# A minibinder against an Inovirus Gp2 family protein

The starting design is an 85-residue minibinder set against an Inovirus Gp2 family protein from Enterobacterales.

Target sequence: MGYNQIITDTNVRYVHHRRLRRNLRNHFNRLFDRYSKLLMLRVDFSYLKKSDSHHYADTHSTVCDITLLLQQCDFLKGLVGYAWVLEYTEEHSFHIHAAFYLNGQKHRKVWSIFEDIRDIWANVTEGDGYAHRCEPKEHYRVKGEWVTSYDDDEGRDRMLYILSYLSKQDQKKERVIYHVSEIPKPARRGRPRCLG

Starting binder: MRERVRFNGLNFGDLTREELKEVIHYAYEAVAANPNLDDDEVVDVITDAIDYVADQHGISQDDIDTDELVRFMLEVIDIIRSAEQ

The two are predicted to dock like this:
């Protein structure tokens, strides 16, 4: 009978890097301090197995590529934040797990933003790169839009649960390489967000 | 004709993607070998890497936006350095 799922903010299937998990959560919380509604788009970036980039990738060349992508993402309308983590396996080489945060405007086309990100990655990597949209496989998806309001505790826990995948310890080398977007302070003349 | 690294609003000058990766390779290797460099010393290392790669490929300094490239390389190196724990 119906007691079969508790909403948690962490995927406990994985062991997590504590500092990384905390920093990702703090960045997420600061985004909701700034924006009343958010969508989160999960994207994985990699290199095609037969490409030169896959074969010759290293830490700094991969960080160079994702940094080039993110500087171009400054021009994407509605993108308000991001976070990414670098991982490595022998089979897949260097790859990146990312979360992109979109301003939760009504009827925003998440697929259109993903297509832009995918196209930027392909351009930056001169065709060697592959971007994969990570659709949720669990029943946390809200019908239609993925818009979550800052005061929706259950929705925020679902986003944090999905985000926690980035903080898993597996496939991270002895040091954890990651980055989170800067969050600008509210403009002095801007309308303050309603608390509560 | 050289393929330049050109992305919306970014123009490092007359560098290819491969030359850009050479710059970050040499800059990162020098920073990794000298982990106690201060911020000004890291800028010097990046500038030296740019100069080296430009010389190896016959690229004039007038054809590189060094200020923009240094800012980009600083971001890349800072991400890598600050994650070492």
């Amino acid at each position: 009978m119906g007691y079969n799922q508790i909403i948690t903010d962490t995927n406990v299937r994985y062991v997590h890097h504590r500092r990384l998990r905390r920093n990702l959560r703090n960045h997420f919380n600061r985004l909701f301090d700034r924006y009343s509604k958010l969508l989160m788009l999960r994207v994985d970036f990699s290199y095609l197995k037969k490409s030169d980039s896959h074969h010759y990738a290293d830490t700094h060349s991969t960080v160079c590529d994702i940094t080039l992508l993110l500087q171009q993402c400054d021009f994407l309308k509605g993108l308000v934040g991001y976070a990414w983590v670098l991982e490595y396996t022998e089979e897949h080489s260097f790859h990146i797990h990312a979360a992109f945060y979109l301003n939760g405007q009504k009827h925003r086309k998440v697929w259109s933003i993903f297509e832009d990100i995918r196209d930027i990655w392909a351009n930056v990597t001169e065709g060697d790169g592959y971007a994969h949209r990570c659709e949720p496989k669990e029943h946390y998806r809200v019908k239609g839009e993925w818009v979550t309001s800052y005061d929706d505790d259950e929705g925020r826990d679902r986003m944090l649960y999905i985000l926690s995948y980035l903080s898993k310890q597996d496939q991270k080398k002895e040091r954890v390489i990651y980055h989170v977007s800067e969050i600008p302070k509210p403009a002095r003349r801007g309308r303050p967000r309603c608390l509560g | 004709m050289r393929e330049r690294v050109r992305f919306n609003g970014l123009n490092f000058g007359d560098l290819t993607r491969e030359e850009l990766k050479e710059v970050i390779h040499y800059a990162y290797e020098a920073v990794a070998a000298n982990p106690n460099l201060d911020d000004d010393e890291v800028v010097d290392v990046i500038t030296d890497a740019i100069d080296y790669v430009a010389d190896q490929h016959g690229i004039s300094q007038d054809d590189i936006d060094t200020d923009e490239l240094v800012r980009f390389m600083l971001e890349v190196i800072d991400i890598i350095r600050s994650a070492e724990q």

Every structure and outcome here comes from prediction rather than measurement.

The binder lays helices 1 and 3 along the target helix bearing His60, Val63, Cys64, Thr67 and Leu68. Helix 3 contributes the hydrophobic Phe72, Val76, Ile79 and Ile80, while Arg17 and Lys21 of helix 1 form salt bridges with the target's Asp65. A binder loop containing Phe7, Leu10 and Phe12 covers one end of the site, and binder Glu84 pairs with target Arg175 at the other.

## The target helix and its flanks

Trial 1 combines F12M and R17Q, and the prediction classes it as affinity-reducing. Binder Gln17 hydrogen-bonds to target Asp65 but lacks arginine's salt bridge there and its bond to Ser53. Binder Met12 only grazes target Leu68, on which the phenylalanine rests. Either loss could be responsible.

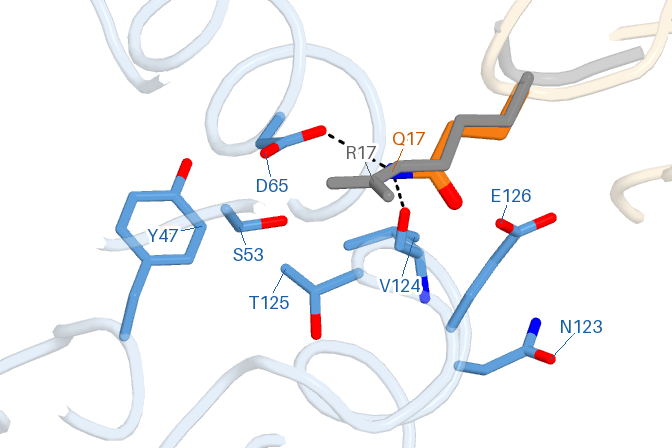
R17Q near target Ser53, Asp65 and Glu126, with the old side chain gray, the new one orange and target residues blue. The close-ups each come from a single predicted structure, whose polar contacts are dashed; the description keeps to bonds found in a majority of the models.

In trial 2, the V76H and A83V variant's predicted affinity seems lower than that of the running best. Binder Val76 sits against target Val63 and Thr67, whereas histidine leaves Thr67, reaches Cys64 and hydrogen-bonds to His60. A larger polar ring may suit this spot poorly, though binder residue 83 also loses target Ile177.

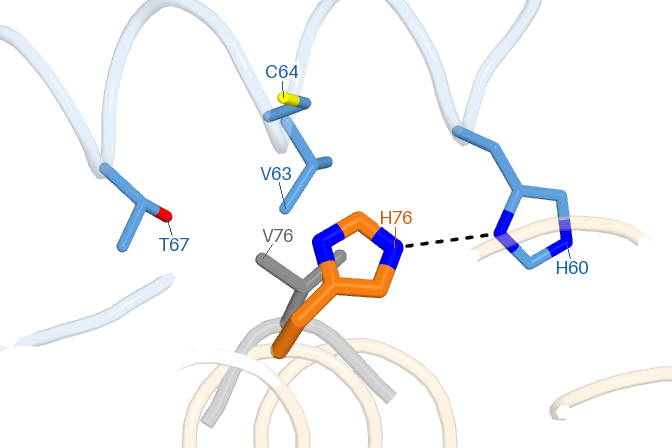
V76H beside target His60, Val63, Cys64 and Thr67.

Modelled binding after trial 3, F7L and F72M, is about the same. Binder Met72 meets target Cys64, Thr67, Leu68 and Gln71 just as phenylalanine does, suggesting that hydrophobic bulk matters more than aromaticity. Binder residue 7 trades its packing for a backbone hydrogen bond to target Gln72.

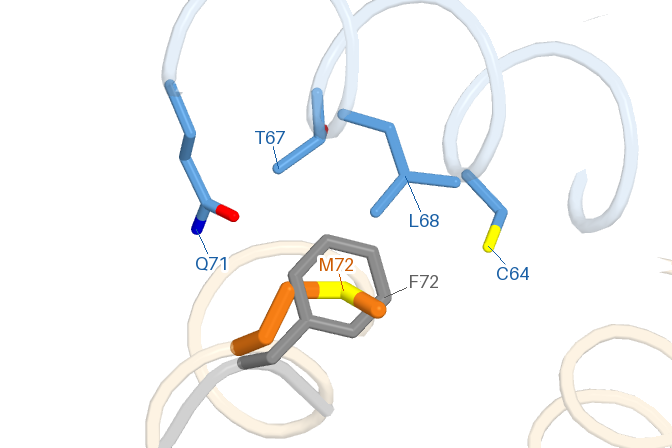
F72M among target Cys64, Thr67, Leu68 and Gln71.

If R17H and E75Y are applied, as in trial 4, binding is expected to stay roughly flat. Binder His17 loses arginine's polar bonds and simply rests against target Glu126, while binder Tyr75 gains packing and a hydrogen bond with target His179. The gain may offset the loss, but neither substitution is tested alone.

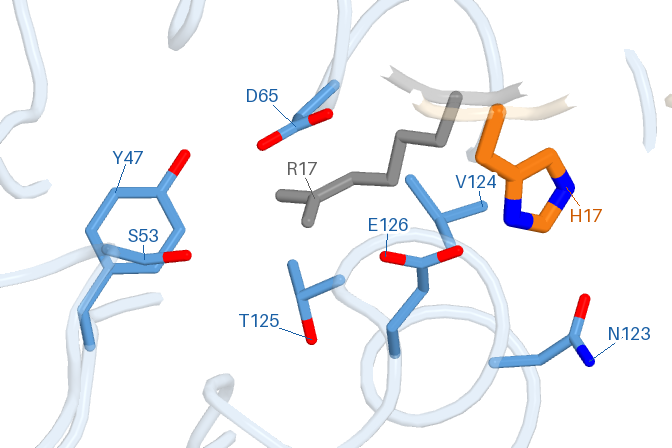
R17H with target Ser53, Asp65 and Glu126.

## The end of helix 3 and the tail

In trial 5, I79G and Q85M give a computed interface that is likely far worse than that of the running best. Binder Ile79 nestles against target Val63, Trp84 and His179, and glycine has no side chain to fill that space. Glycine also tends to destabilize helices. These probable costs appear to outweigh binder Met85's new contacts with target Arg19, Leu20, Val176 and Tyr178.

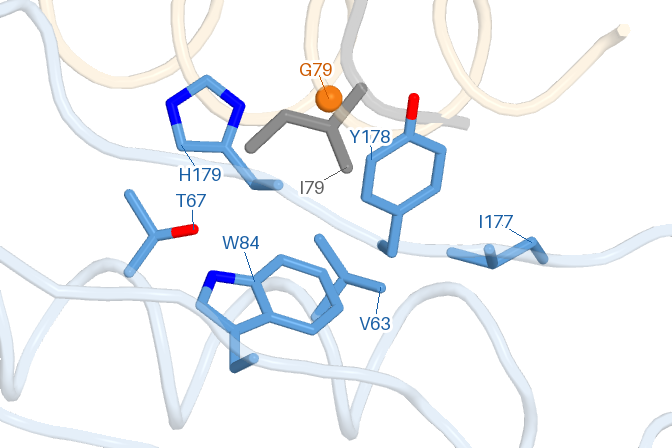
I79G beside target Val63, Trp84 and His179.

With I80T and E84A in trial 6, the binder is predicted to hold the target less tightly. The smaller, more polar binder Thr80 keeps target His60 but loses Val63, and binder Ala84 cannot form a salt bridge with target Arg175. Hydrophobic contact and charge pairing disappear together, so their costs cannot be separated.

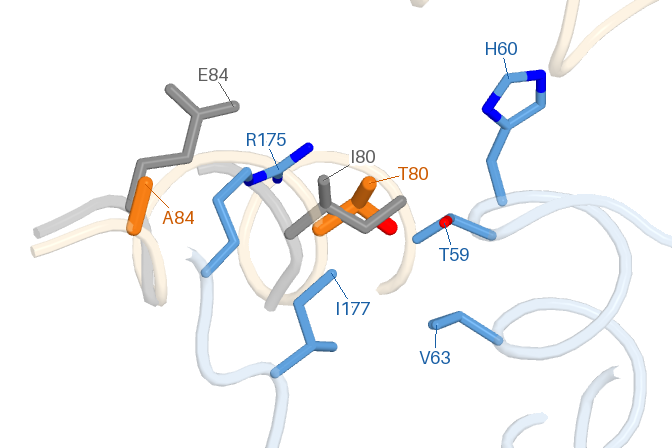
I80T and E84A near target His60, Val63 and Arg175.

## Around target Cys64, Leu68 and Gln71

Trial 7 pairs L10F with F72Y and is classed as about neutral for predicted affinity. Binder Tyr72 stays against target Cys64, Thr67 and Leu68, giving up Gln71 and bonding to the Cys64 backbone. Binder Phe10 spans target Gln71 and Gln72. Again, a different large side chain seems acceptable at binder position 72.

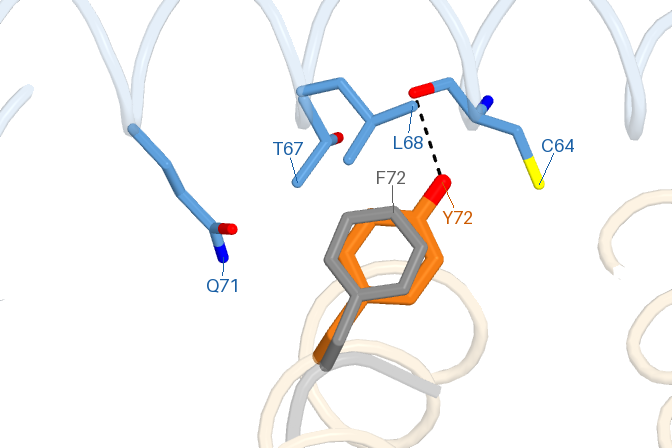
F72Y with target Cys64, Thr67, Leu68 and Gln71.

In trial 8, the L10N and F12L variant's computed affinity seems level with that of the running best. Both binder residues cease to make lasting contact, letting go of target Gln71 and Leu68 respectively. This suggests that their packing contributes little.

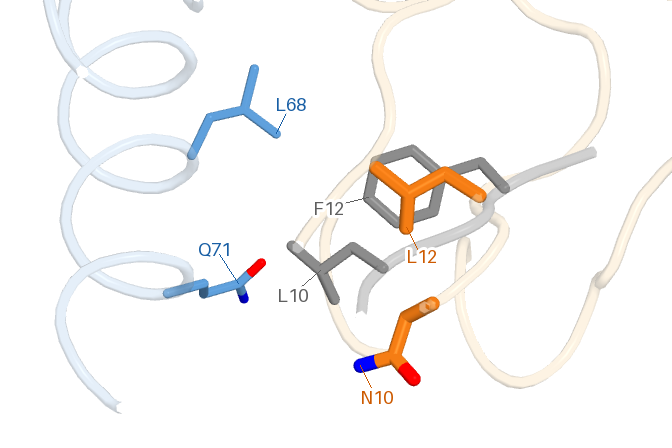
F12L and L10N near target Leu68 and Gln71.

Predicted binding after trial 9, I24V and E75S, is essentially unchanged. Binder residue 24 shifts from target His60 to Cys64, and the short binder Ser75 loses the hydrogen bond to target Gln71 and most contact with Thr67. The bond from binder Tyr28 to target Arg175 also goes, so neither hydrogen bond looks essential.

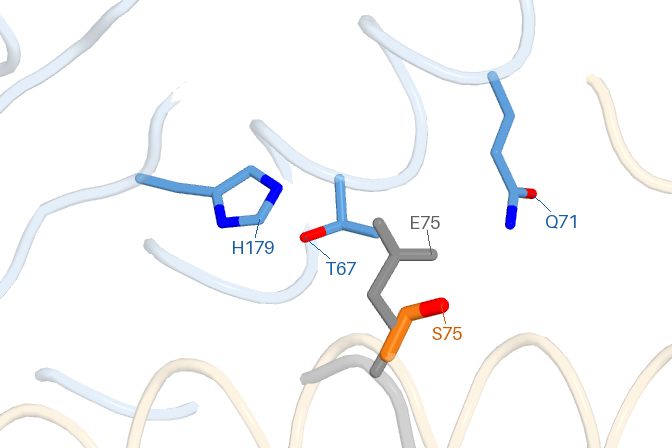
E75S beside target Thr67, Gln71 and His179.

If the binder takes F72E and V76P, as in trial 10, binding is expected to fall sharply. The binder cannot be placed reliably, so there are no new contacts to interpret. Plausibly, glutamate brings a charge onto a largely nonpolar patch, while proline, which lacks a backbone amide hydrogen, disrupts helix 3.

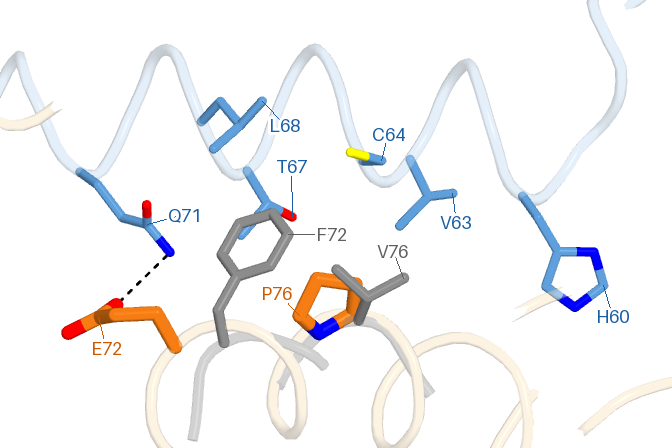
F72E and V76P with target Val63, Cys64, Thr67 and Leu68.

## Helix 1 and the binder's loops

Trial 11, R17K with Y28N, is classed by prediction as affinity-reducing. Binder Lys17 keeps the salt bridge to target Asp65 but loses Ser53 and Thr125, so charge alone may not replace arginine's branched hydrogen-bonding group. Binder Asn28 could also contribute: it bonds to target His60 but offers no aromatic ring and misses Arg175.

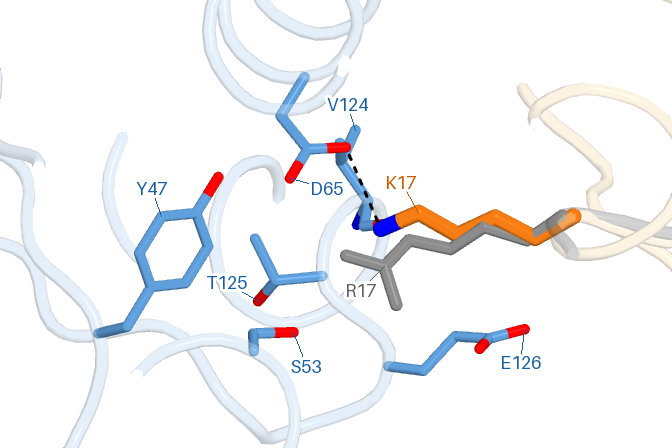
R17K near target Ser53, Asp65 and Thr125.

In trial 12, the F7G and F12V variant's modelled affinity seems higher than that of the running best. Binder Gly7 gives up target Leu68 and Gln72, while binder Val12 still touches Leu68. Binder Arg17 gains a hydrogen bond to the backbone of target Thr125, but several other contacts vanish, so the contacts do not readily explain the gain. Perhaps a less bulky loop lets the helices settle better. Both substitutions are carried forward in the new running best.

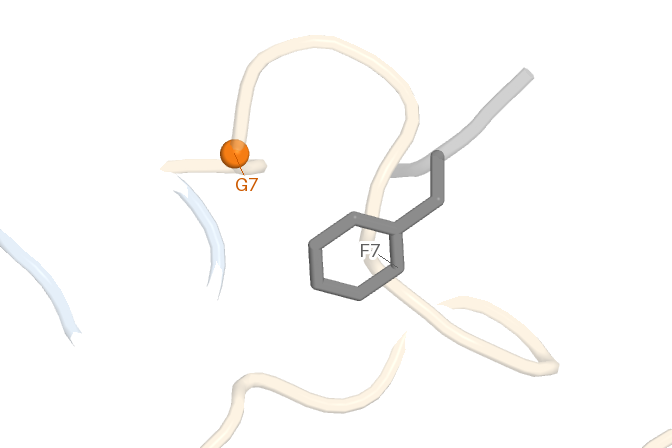
F7G, with the old binder laid onto the new pose and no target residue near enough to draw.

Computed binding after trial 13, R17N and E84Q, is weaker. Binder Asn17 still bonds to the backbone of target Val124, but loses the salt bridges to Asp65 and Glu126 and the bonds to Ser53 and Thr125. Binder Gln84 stays against target Arg175, though without a backbone hydrogen bond. Losing the arginine network seems the likelier cause.

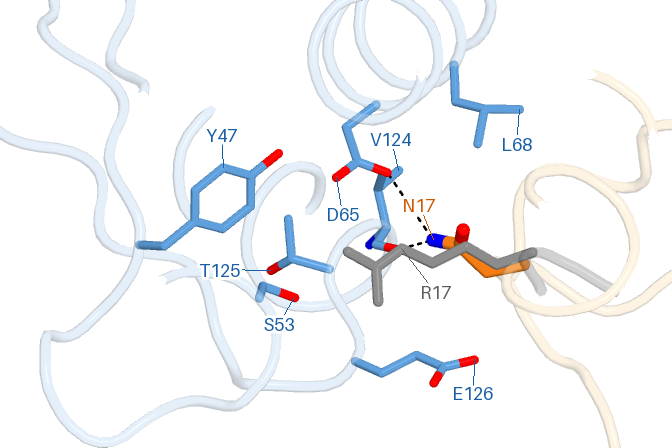
R17N among target Ser53, Asp65, Val124 and Glu126.

If K21H and H25R are applied, as in trial 14, binding is predicted to go up. Binder His21 keeps target Ser61, replaces lysine's salt bridge to Asp65 with a hydrogen bond, and adds contact with Cys64. Binder His25 has no stable partner, whereas the longer, positive Arg25 forms a salt bridge with target Asp58. Either substitution may supply the gain, and both enter the running best.

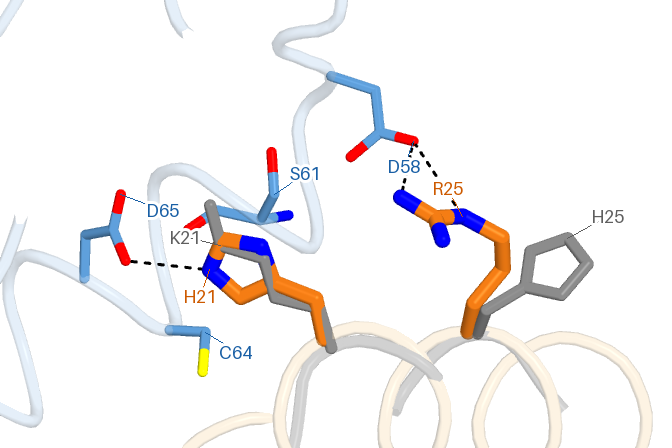
K21H and H25R facing target Asp58, Ser61, Cys64 and Asp65.

In trial 15, G9P and I24L give a predicted interface likely on a par with that of the running best. Binder Leu24 leans on target His60 as isoleucine does, and binder Pro9, replacing a glycine with no lasting contact, merely brushes target Glu126.

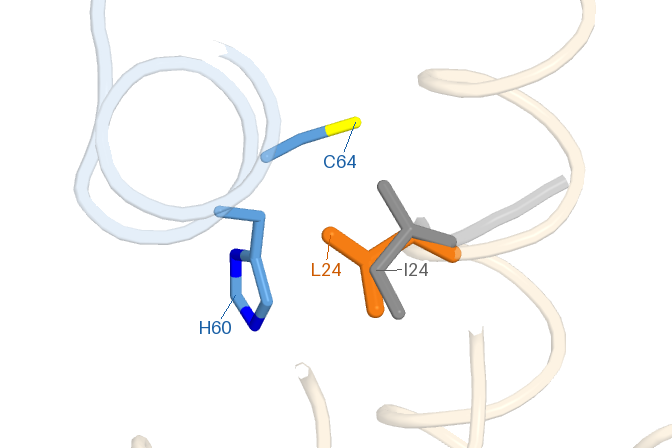
I24L beside target His60 and Cys64.

With N8D and A83V in trial 16, the modelled binder appears to bind about as tightly. Binder residue 8 loses only glancing contact with target Asn123 and Val124. Binder residue 83 moves from target Val176 and Ile177 to Arg175. This tolerance hints that V76H is the costly substitution in trial 2, although the backgrounds differ.

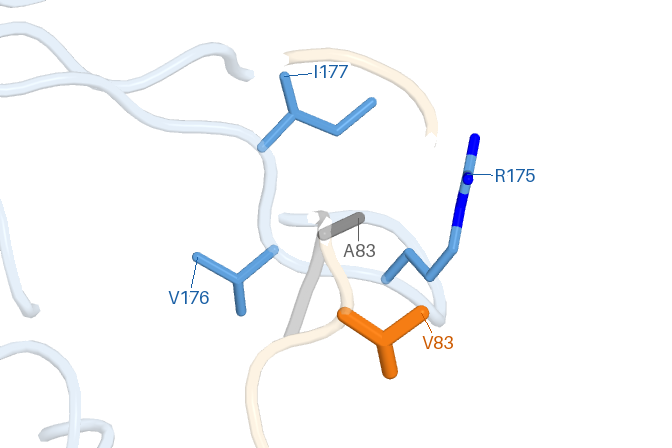
A83V near target Arg175, Val176 and Ile177.

## The whole interface

The best design overall comes from trial 14. It carries F7G, F12V, K21H and H25R, has a confidently modelled interface, and is predicted to bind better than the start.

Final binder: MRERVRGNGLNVGDLTREELHEVIRYAYEAVAANPNLDDDEVVDVITDAIDYVADQHGISQDDIDTDELVRFMLEVIDIIRSAEQ

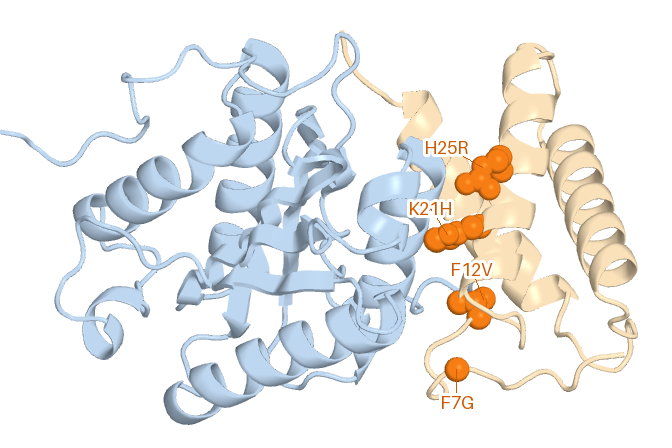
The final complex, with the target pale blue, the binder pale orange and side chains that differ from the start as orange spheres.

The predictions favor a hydrophobic face on an intact helix 3. Binder position 72 takes a large side chain, whether phenylalanine, methionine or tyrosine, while a compact Val76 and the bulkier Ile79 and Ile80 gather around target Val63. Variants that put charge, polar replacements, glycine or proline on this face fare worse, with Tyr72 the tolerated exception, though each substitution is tested as part of a pair.

On helix 1, the predictions favor partners for the target's acidic residues: binder Arg17 and His21 at target Asp65, and binder Arg25 at target Asp58. Arg17 is best retained, since every variant replacing it ranks lower except the one that also adds Tyr75. Binder positions 10, 24, 75 and 83 appear more permissive, and at positions 7 and 12 the predictions prefer glycine and valine together over two bulky aromatic rings.